Client: What is the target, and where does the binder sit on it?

Consultant: It is uL24, a protein of the large ribosomal subunit, from the Terrabacteria group. The binder, a nanobody, covers strands and adjoining loops where hydrophobic side chains lie among polar ones.

Client: The target sequence is: MAARVKREDTVQVVRGRDKGKRGTVQQVDRREGVALVEGVNIVKKHVRAGQQTARQAGIISMETPIALSKLMPVCPSCDRPVRVGIKALQDGTKSRVCKRCGEMLS

The starting nanobody is: QVQLVESGGGMVQPGGSLRLSCAASGFTFDRVSMSWVRRAPGKGPEWVSTISVNGGYRNYADSVKGRFTISRDNAKNTLYLQMNSLKPEDTALYYCAATEAFSGETHWGQGTQVTVSS

Folding the sequences together gives this model.
């Protein structure tokens, strides 16, 4: 999971109501399989009321997490959403590669 | 201990400007989206504006669009609202709210009063 989509990647939404939109990944929650993507999955969210009348629930328009399965990283060389492969480097670390053009995505 | 403290409110004449601040502490500021919500006398809460965790997405209620500008300084843990061309209907208690991006948990400040009056 950490290998396919990372913070600061440009991603494209490939399924769902936001299909076709691109944005920068702001945060990833790998355990829940979601990411927060700038400008993507904007909803009007009811937020919880406070205990006093001066602090009340409201409707806030905000970015919400989107499933990682709906995202593909955009290869800067191909300028399109791509599948990624993993290449083991000589120092034992792993790097993502674009399966379309072979360039490293890192 | 989560705290949000608004400031910068006051009295101003119609057409004037104010800059509100919201100082945050007790949590990781760059992991929350930030909003301004206002409550006018005799009315329920009205969402004003929201800014994304990194500031790259900003949204405004139609009633304030073009007059208000939301911004944040993540290095100073501070949210701002620049309010220009103020009208009497902008009179309200203004609250900042911090919403955790993944849990959805929201924290509120105590509010700062803005009064626009001749």
């Amino acid at each position: 999971m950490a290998a396919r989509v990372k913070r600061e990647d440009t991603v494209q939404v490939v399924r769902g109501r936001d299909k076709g939109k691109r944005g920068t990944v702001q945060q990833v929650d790998r355990r829940e399989g979601v990411a927060l993507v700038e400008g993507v999955n904007i909803v009007k969210k009811h937020v919880r009321a406070g205990q006093q009348t001066a602090r009340q629930a409201g409707i806030i328009s905000m970015e919400t997490p989107i499933a990682l399965s709906k995202l593909m990283p955009v290869c800067p060389s191909c300028d399109r959403p791509v599948r990624v492969g993993i290449k083991a480097l000589q120092d034992g670390t792993k790097s993502r590669v674009c399966k379309r053009c072979g360039e490293m995505l890192s | 201990q989560v705290q949000l403290v608004e400031s910068g409110g006051g009295m101003v004449q119609p057409g004037g400007s104010l800059r509100l601040s919201c100082a945050a502490s007790g949590f990781t500021f760059d992991r929350v989206s930030m909003s301004w919500v206002r409550r006018a006398p005799g009315k329920g809460p009205e969402w004003v504006s929201t800014i994304s965790v990194n500031g790259g997405y900003r949204n405004y209620a139609d009633s304030v669009k073009g007059r208000f500008t939301i911004s944040r300084d993540n290095a100073k843990n501070t949210l701002y609202l620049q309010m220009n061309s103020l009208k009497p209907e902008d009179t309200a208690l203004y609250y900042c709210a911090a919403t955790e991006a993944f849990s959805g948990e929201t924290h509120w400040g105590q509010g700062t009063q803005v009064t626009v009056s001749s």

How should I read the comparisons?

Consultant: All structures and binding outcomes here are computed, with no affinity measurements behind them. Each variant is built on the current lead and compared with it. Numbering runs sequentially along each chain, without an antibody scheme.

Client: The binder's Thr99, in CDR3, rests against target Met62. Is the predicted effect of T99I on affinity positive, negative, or null?

Consultant: Essentially null, so the start remains the current lead. Ile99 keeps Met62 and reaches target Ile60, but the added hydrophobic contact brings no evident benefit.

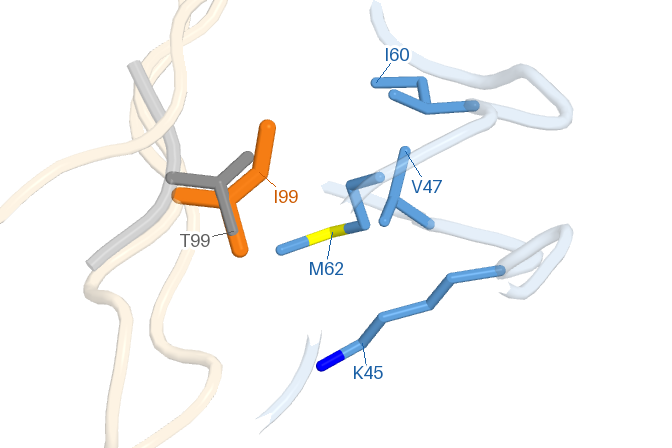
T99I is shown with the old side chain gray, the new one orange, and target Lys45, Val47, Ile60 and Met62 blue. Throughout, dashed lines are the polar contacts of just the one model drawn; the text counts only contacts that most of the models share.

Client: Binder Ser52, in CDR2, only grazes target Gln26, Glu38 and Glu63. Is the S52G variant predicted to bind more tightly than the current lead?

Consultant: Yes, far more tightly, and S52G is carried forward. Gly52 merely brushes Glu63, so new contacts there don't explain the gain. Removing the side chain may relieve crowding or allow a backbone shape that suits the site.

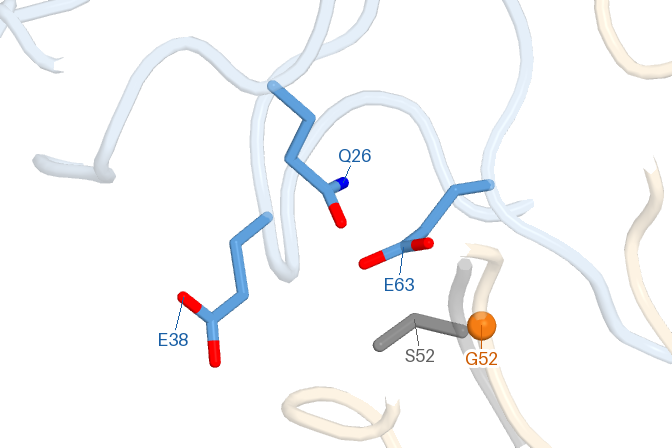
S52G is shown with target Gln26, Glu38 and Glu63.

Client: Binder Val32, in CDR1, has no persistent target contact, while Thr99 touches target Met62. Which direction does predicted binding move with V32Y and T99I together?

Consultant: Upward, and both join the current lead. Ile99 lies against target Lys45, Ile60 and Met62. Tyr32 makes no lasting contact, though it might support the binder's loops. Neither substitution can take the credit alone, especially as T99I by itself makes little difference to the start.

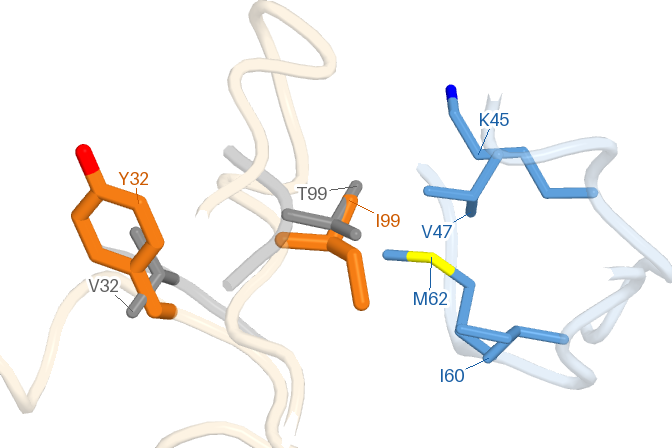
V32Y and T99I are shown with target Lys45, Val47, Ile60 and Met62.

Client: Binder Phe102, in CDR3, covers target Gln27, Asp29, Val34, Ala35, Leu36 and Pro65. What is the computed effect of F102I on affinity?

Consultant: Negative, so Phe102 stays. Ile102 retains only Gln27 and Pro65. A broad aromatic ring probably spans this patch in a way that a smaller, branched side chain cannot.

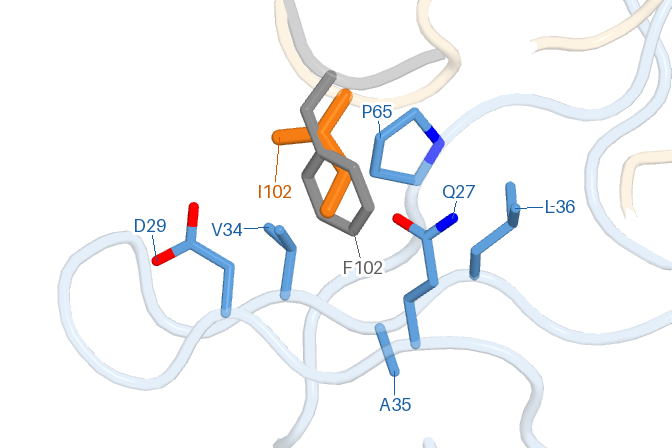
F102I is shown with target Gln27, Asp29, Val34, Ala35, Leu36 and Pro65.

Client: Binder Gly56, in CDR2, scarcely meets target Glu38. Is the G56V variant expected to bind more tightly?

Consultant: No; predicted binding is weaker. Val56 presses against Glu38, and elsewhere binder Arg39 comes near the like charge of target Arg55. A greasy group beside a carboxylate may be unfavorable, or valine may strain the loop.

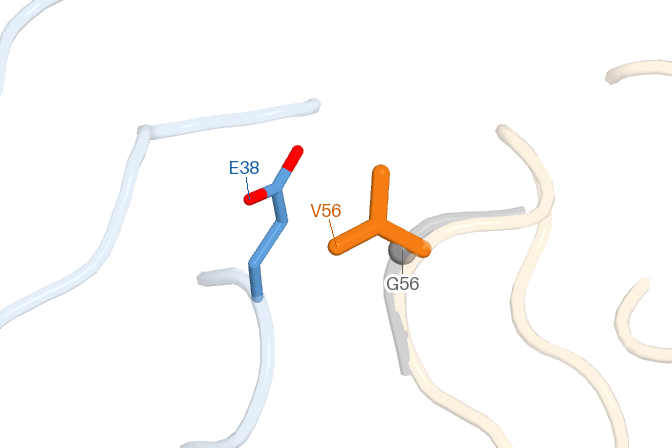
G56V is shown with target Glu38.

Client: Binder Ala101, in CDR3, contacts target Leu36. Which way does modelled binding move with A101P?

Consultant: Upward, and the current lead now includes it. Pro101 touches both Leu36 and target Met62. Its ring plausibly fills the hydrophobic space between them while stiffening CDR3.

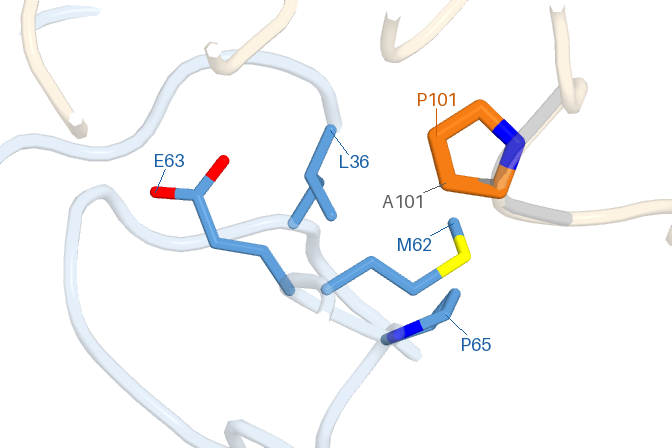
A101P is shown with target Leu36, Met62, Glu63 and Pro65.

Client: Binder Thr50, in CDR2, sits against target Ser61 and Met62 and hydrogen-bonds to the Ser61 backbone. Is the predicted effect of T50R positive, negative, or null?

Consultant: Negative. The nanobody adopts a different pose, where Arg50 forms a salt bridge with target Asp91 and a hydrogen bond to target Thr93. Arginine is probably too long for the space threonine occupies.

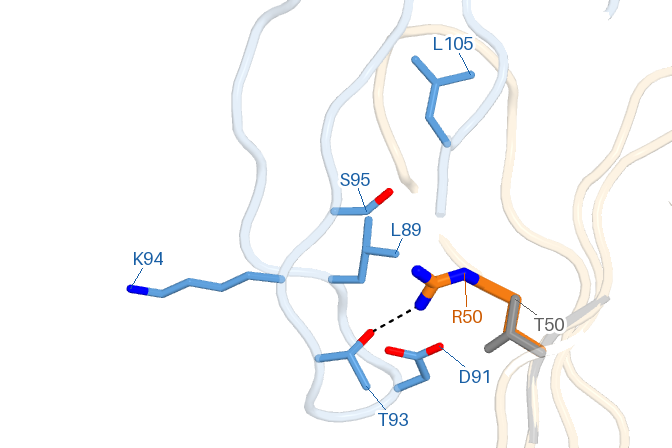
T50R is shown with target Asp91 and Thr93, the earlier binder laid onto the variant's pose.

Client: Binder Pro101 lies against target Leu36 and Met62. Does the P101G variant bind more tightly in the predictions?

Consultant: No; it is predicted to be far weaker, and no reliable pose emerges to supply contacts. Glycine offers neither a hydrophobic side chain nor backbone restraint, which fits proline's advantage over alanine.

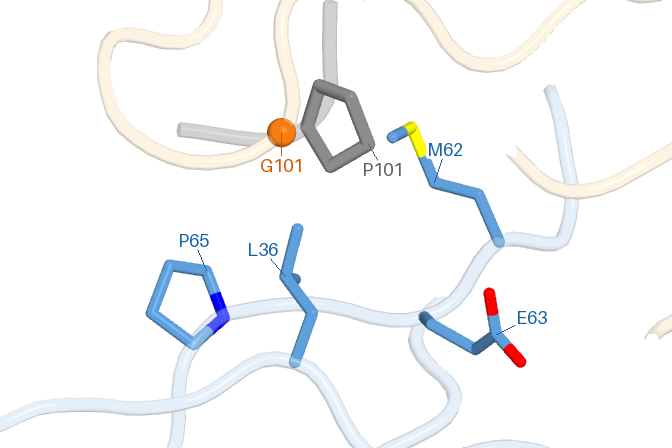
P101G is shown with target Leu36, Met62, Glu63 and Pro65.

Client: Binder Gly52 just skims target Glu63. Where does computed binding go with G52L?

Consultant: Steeply downward. Leu52 meets target Gln26, Leu36, Glu38 and Glu63, but packing is lost between binder Thr50, Ile99 and Pro101 and target Ser61, Val47 and Met62, respectively. The added bulk seems to wedge the surfaces apart.

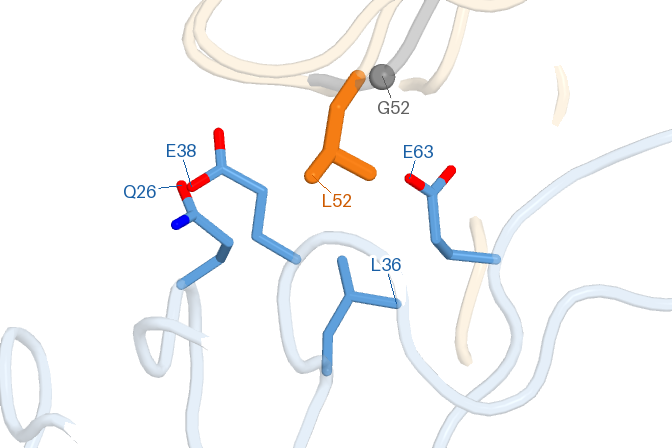
G52L is shown with target Gln26, Leu36, Glu38 and Glu63.

Client: Binder Ser35, in CDR1, touches target Ile60. What effect is S35D predicted to have on affinity?

Consultant: A negative one. Asp35 keeps Ile60 and adds a hydrogen bond to the target's Ser61 backbone, yet binder Val37 loses Ile60 and binder Thr50 loses target Met62. Burying a charge beside a hydrophobic residue likely costs more than the bond repays.

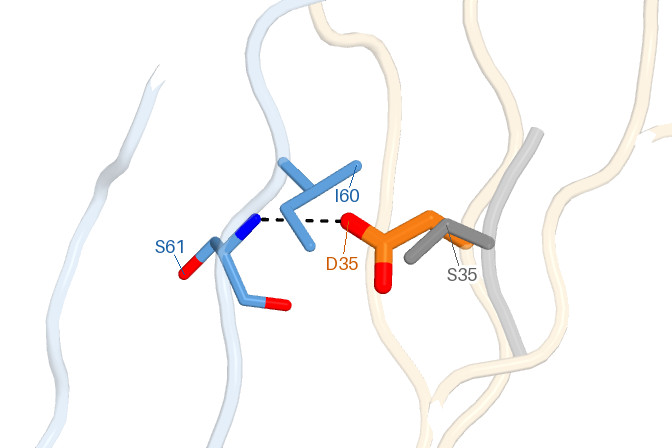
S35D is shown with target Ile60 and Ser61.

Client: Binder Tyr57, in CDR2, leans on target Ile42 and Glu63. Is the Y57L variant modelled as binding more tightly?

Consultant: No; modelled binding is weaker. Leu57 keeps both partners, and its backbone hydrogen-bonds to target Glu38. However, binder Ile99 loses target Val47, and binder Trp108 loses target Ile60. The flat ring may seat the whole nanobody better.

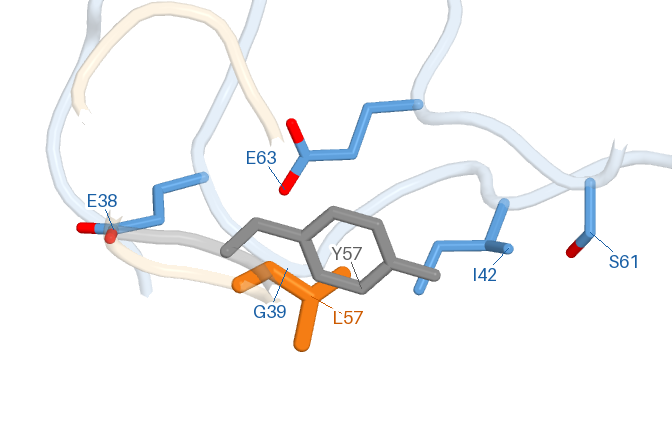
Y57L is shown with target Glu38, Ile42 and Glu63.

Client: Binder Asn54, in CDR2, hydrogen-bonds to target Gln26. Which direction does predicted binding move with N54G?

Consultant: Nowhere much, so the current lead stands. Gly54 bonds to Gln26 through its backbone, suggesting that the asparagine side chain is dispensable.

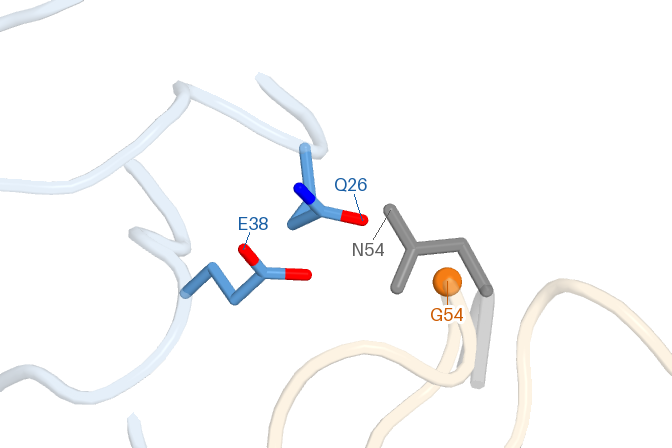
N54G is shown with target Gln26 and Glu38.

Client: Binder Ser33, in CDR1, has only glancing contact with target Met62. Is the computed effect of S33I positive, negative, or null?

Consultant: About null, and Ser33 stays. Ile33 contacts target Met62 and Glu63, while binder Pro101 loses Met62. One contact may simply replace another.

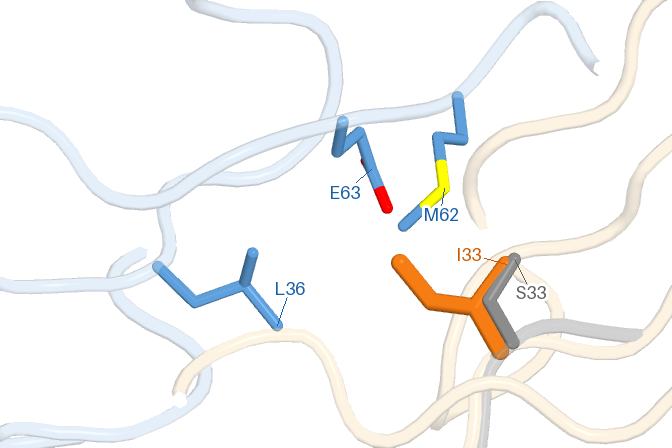
S33I is shown with target Leu36, Met62 and Glu63.

Client: Back at binder Gly52, which hardly reaches target Glu63, is the G52R variant expected to bind more tightly?

Consultant: No; expected binding is far weaker, with no dependable pose. Although target glutamates lie nearby, arginine probably cannot fit, consistent with glycine outperforming both serine and leucine.

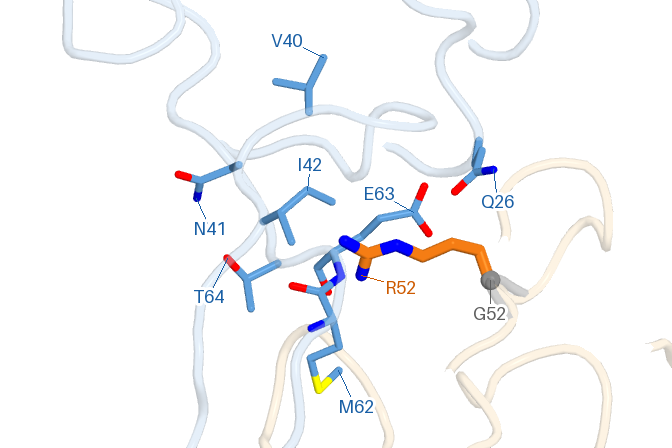
G52R is laid onto the earlier design's pose, with target Gln26, Ile42, Met62 and Glu63.

Client: Given binder Asn54's hydrogen bond to target Gln26, which way does modelled binding move with N54T?

Consultant: It stays about flat, and Asn54 remains. Thr54 also bonds to Gln26, so another small polar side chain apparently serves as well.

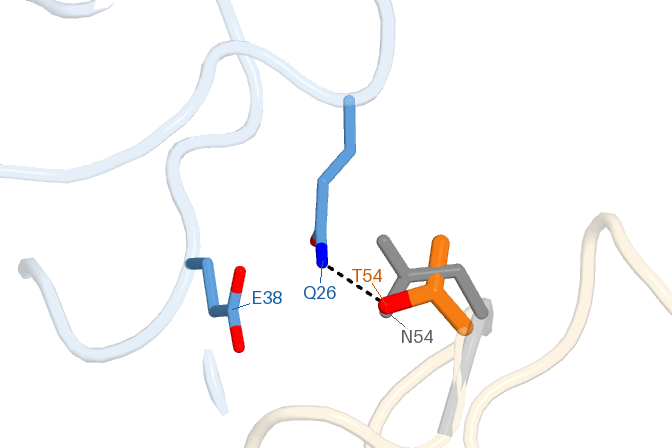
N54T is shown with target Gln26 and Glu38.

Client: Binder Asn54 bonds to target Gln26, and binder Ile99 contacts target Lys45, Val47, Ile60 and Met62. What is the predicted effect of N54G with I99T?

Consultant: Roughly null, leaving the current lead in place. Gly54 only brushes Gln26, and Thr99 keeps just Met62. Since N54G alone is also neutral, isoleucine's wider contacts appear to add little.

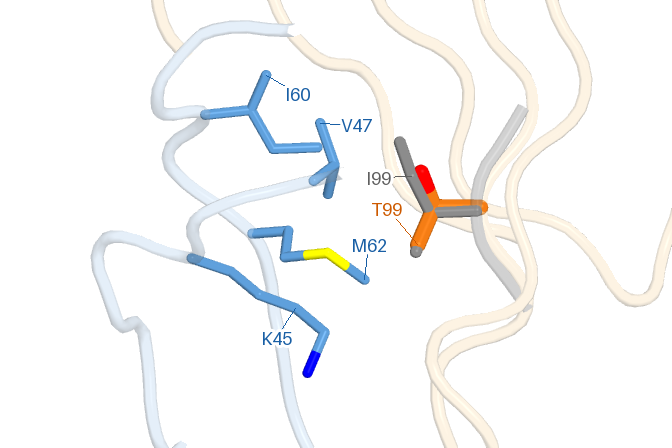
I99T is shown with target Lys45, Val47, Ile60 and Met62.

Client: Binder Gly104, in CDR3, lightly touches target Lys45. Is the G104R variant predicted to bind more tightly?

Consultant: No, predicted binding is essentially unchanged, and Gly104 stays. Arg104 brings its positive charge near that of Lys45, but flexible side chains and surrounding water may soften the repulsion.

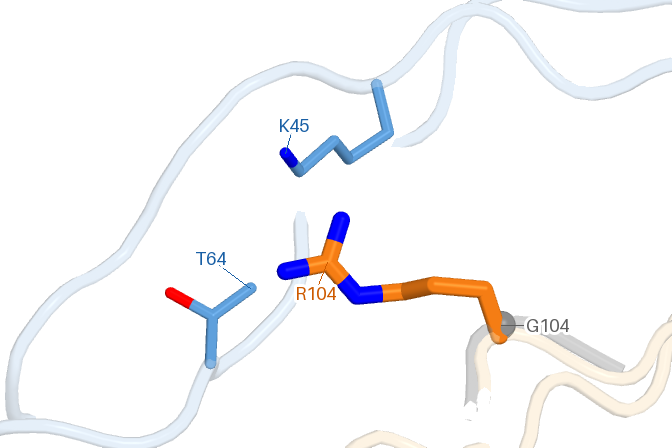
G104R is shown with target Lys45 and Thr64.

Client: Binder Thr50 bonds to the target's Ser61 backbone and nestles against Ser61 and Met62, while binder Gly104 grazes target Lys45. Where does computed binding go with T50N and G104V?

Consultant: Sharply downward. Asn50 keeps the hydrogen bond but loses the packing, and Val104 rests on Lys45. Binder Ser35 and Val37 both lose target Ile60. A poorer fit at position 50 is plausible, but the two substitutions cannot be separated.

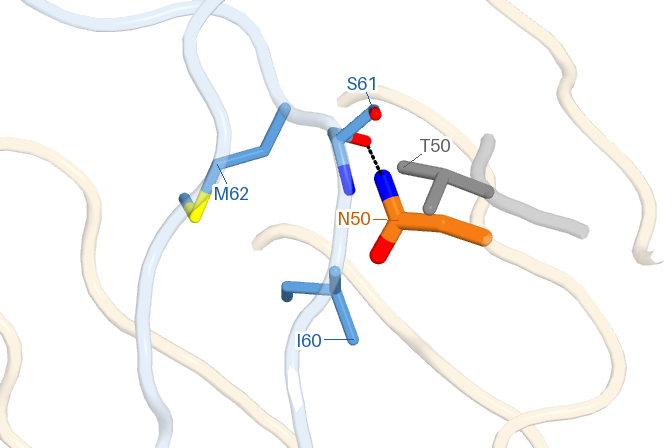
T50N is shown with target Ile60, Ser61 and Met62.

Client: Binder Gly56 skims target Glu38, and binder Phe102 spans target Gln27, Asp29, Val34, Leu36 and Pro65. Is the predicted effect of G56Y with F102T positive, negative, or null?

Consultant: Strongly negative, and no trustworthy pose results. Bulk at 56 and loss of the ring at 102 could both contribute, as G56V and F102I suggest, but their shares are unknown.

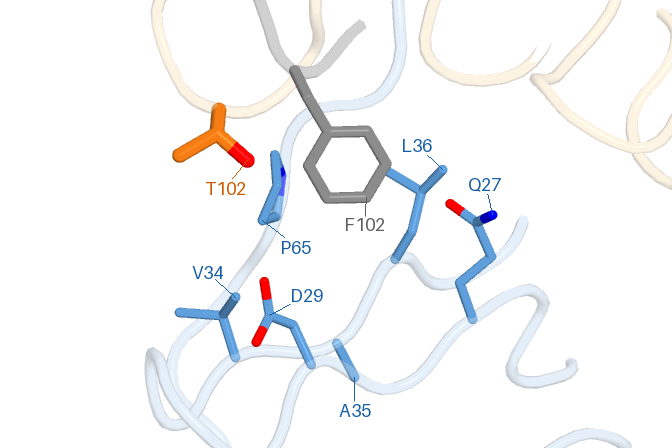
F102T is shown with target Gln27, Asp29, Val34, Leu36 and Pro65.

Client: Which design comes out best overall?

Consultant: The one carrying V32Y, S52G, T99I and A101P. It is predicted to bind far better than the start, with a confidently modelled interface.

Its sequence is: QVQLVESGGGMVQPGGSLRLSCAASGFTFDRYSMSWVRRAPGKGPEWVSTIGVNGGYRNYADSVKGRFTISRDNAKNTLYLQMNSLKPEDTALYYCAAIEPFSGETHWGQGTQVTVSS

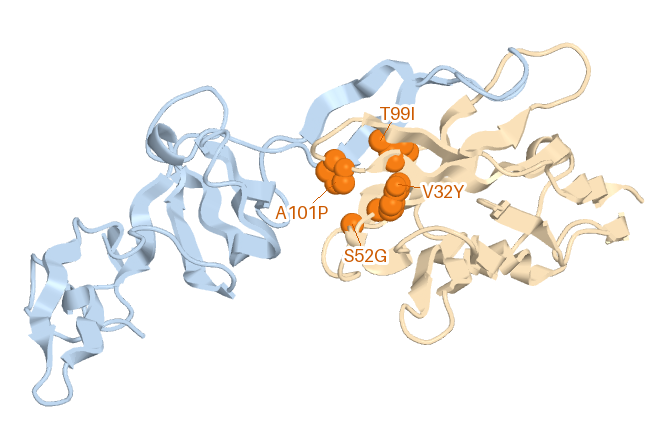
The whole final complex is shown with the target pale blue, the binder pale orange, and side chains that differ from the start as orange spheres.

Client: So what does this target want from a binder?

Consultant: The predictions favor close, uncharged packing around target Ile60, Met62 and Leu36. On the binder, that means a rigid proline at 101, serine rather than aspartate at 35, and a compact threonine at 50 that both packs and bonds to the target backbone. They favor aromatic rings at 102, over target Val34, Leu36 and Pro65, and at 57, against target Ile42 and Glu63. Binder framework residues Val37, Trp47 and Trp108 also surround target Ile60, though no variant tests them.

In CDR2, the predictions strongly favor glycine at 52 and prefer glycine to valine at 56. Binder positions 33, 54 and 99 tolerate the alternatives tried, and 104 accepts arginine. The predictions argue against bulk at 52, charge at 35 or 50, glycine at 101, and trading either aromatic ring for a smaller side chain, even when the substitution creates new contacts.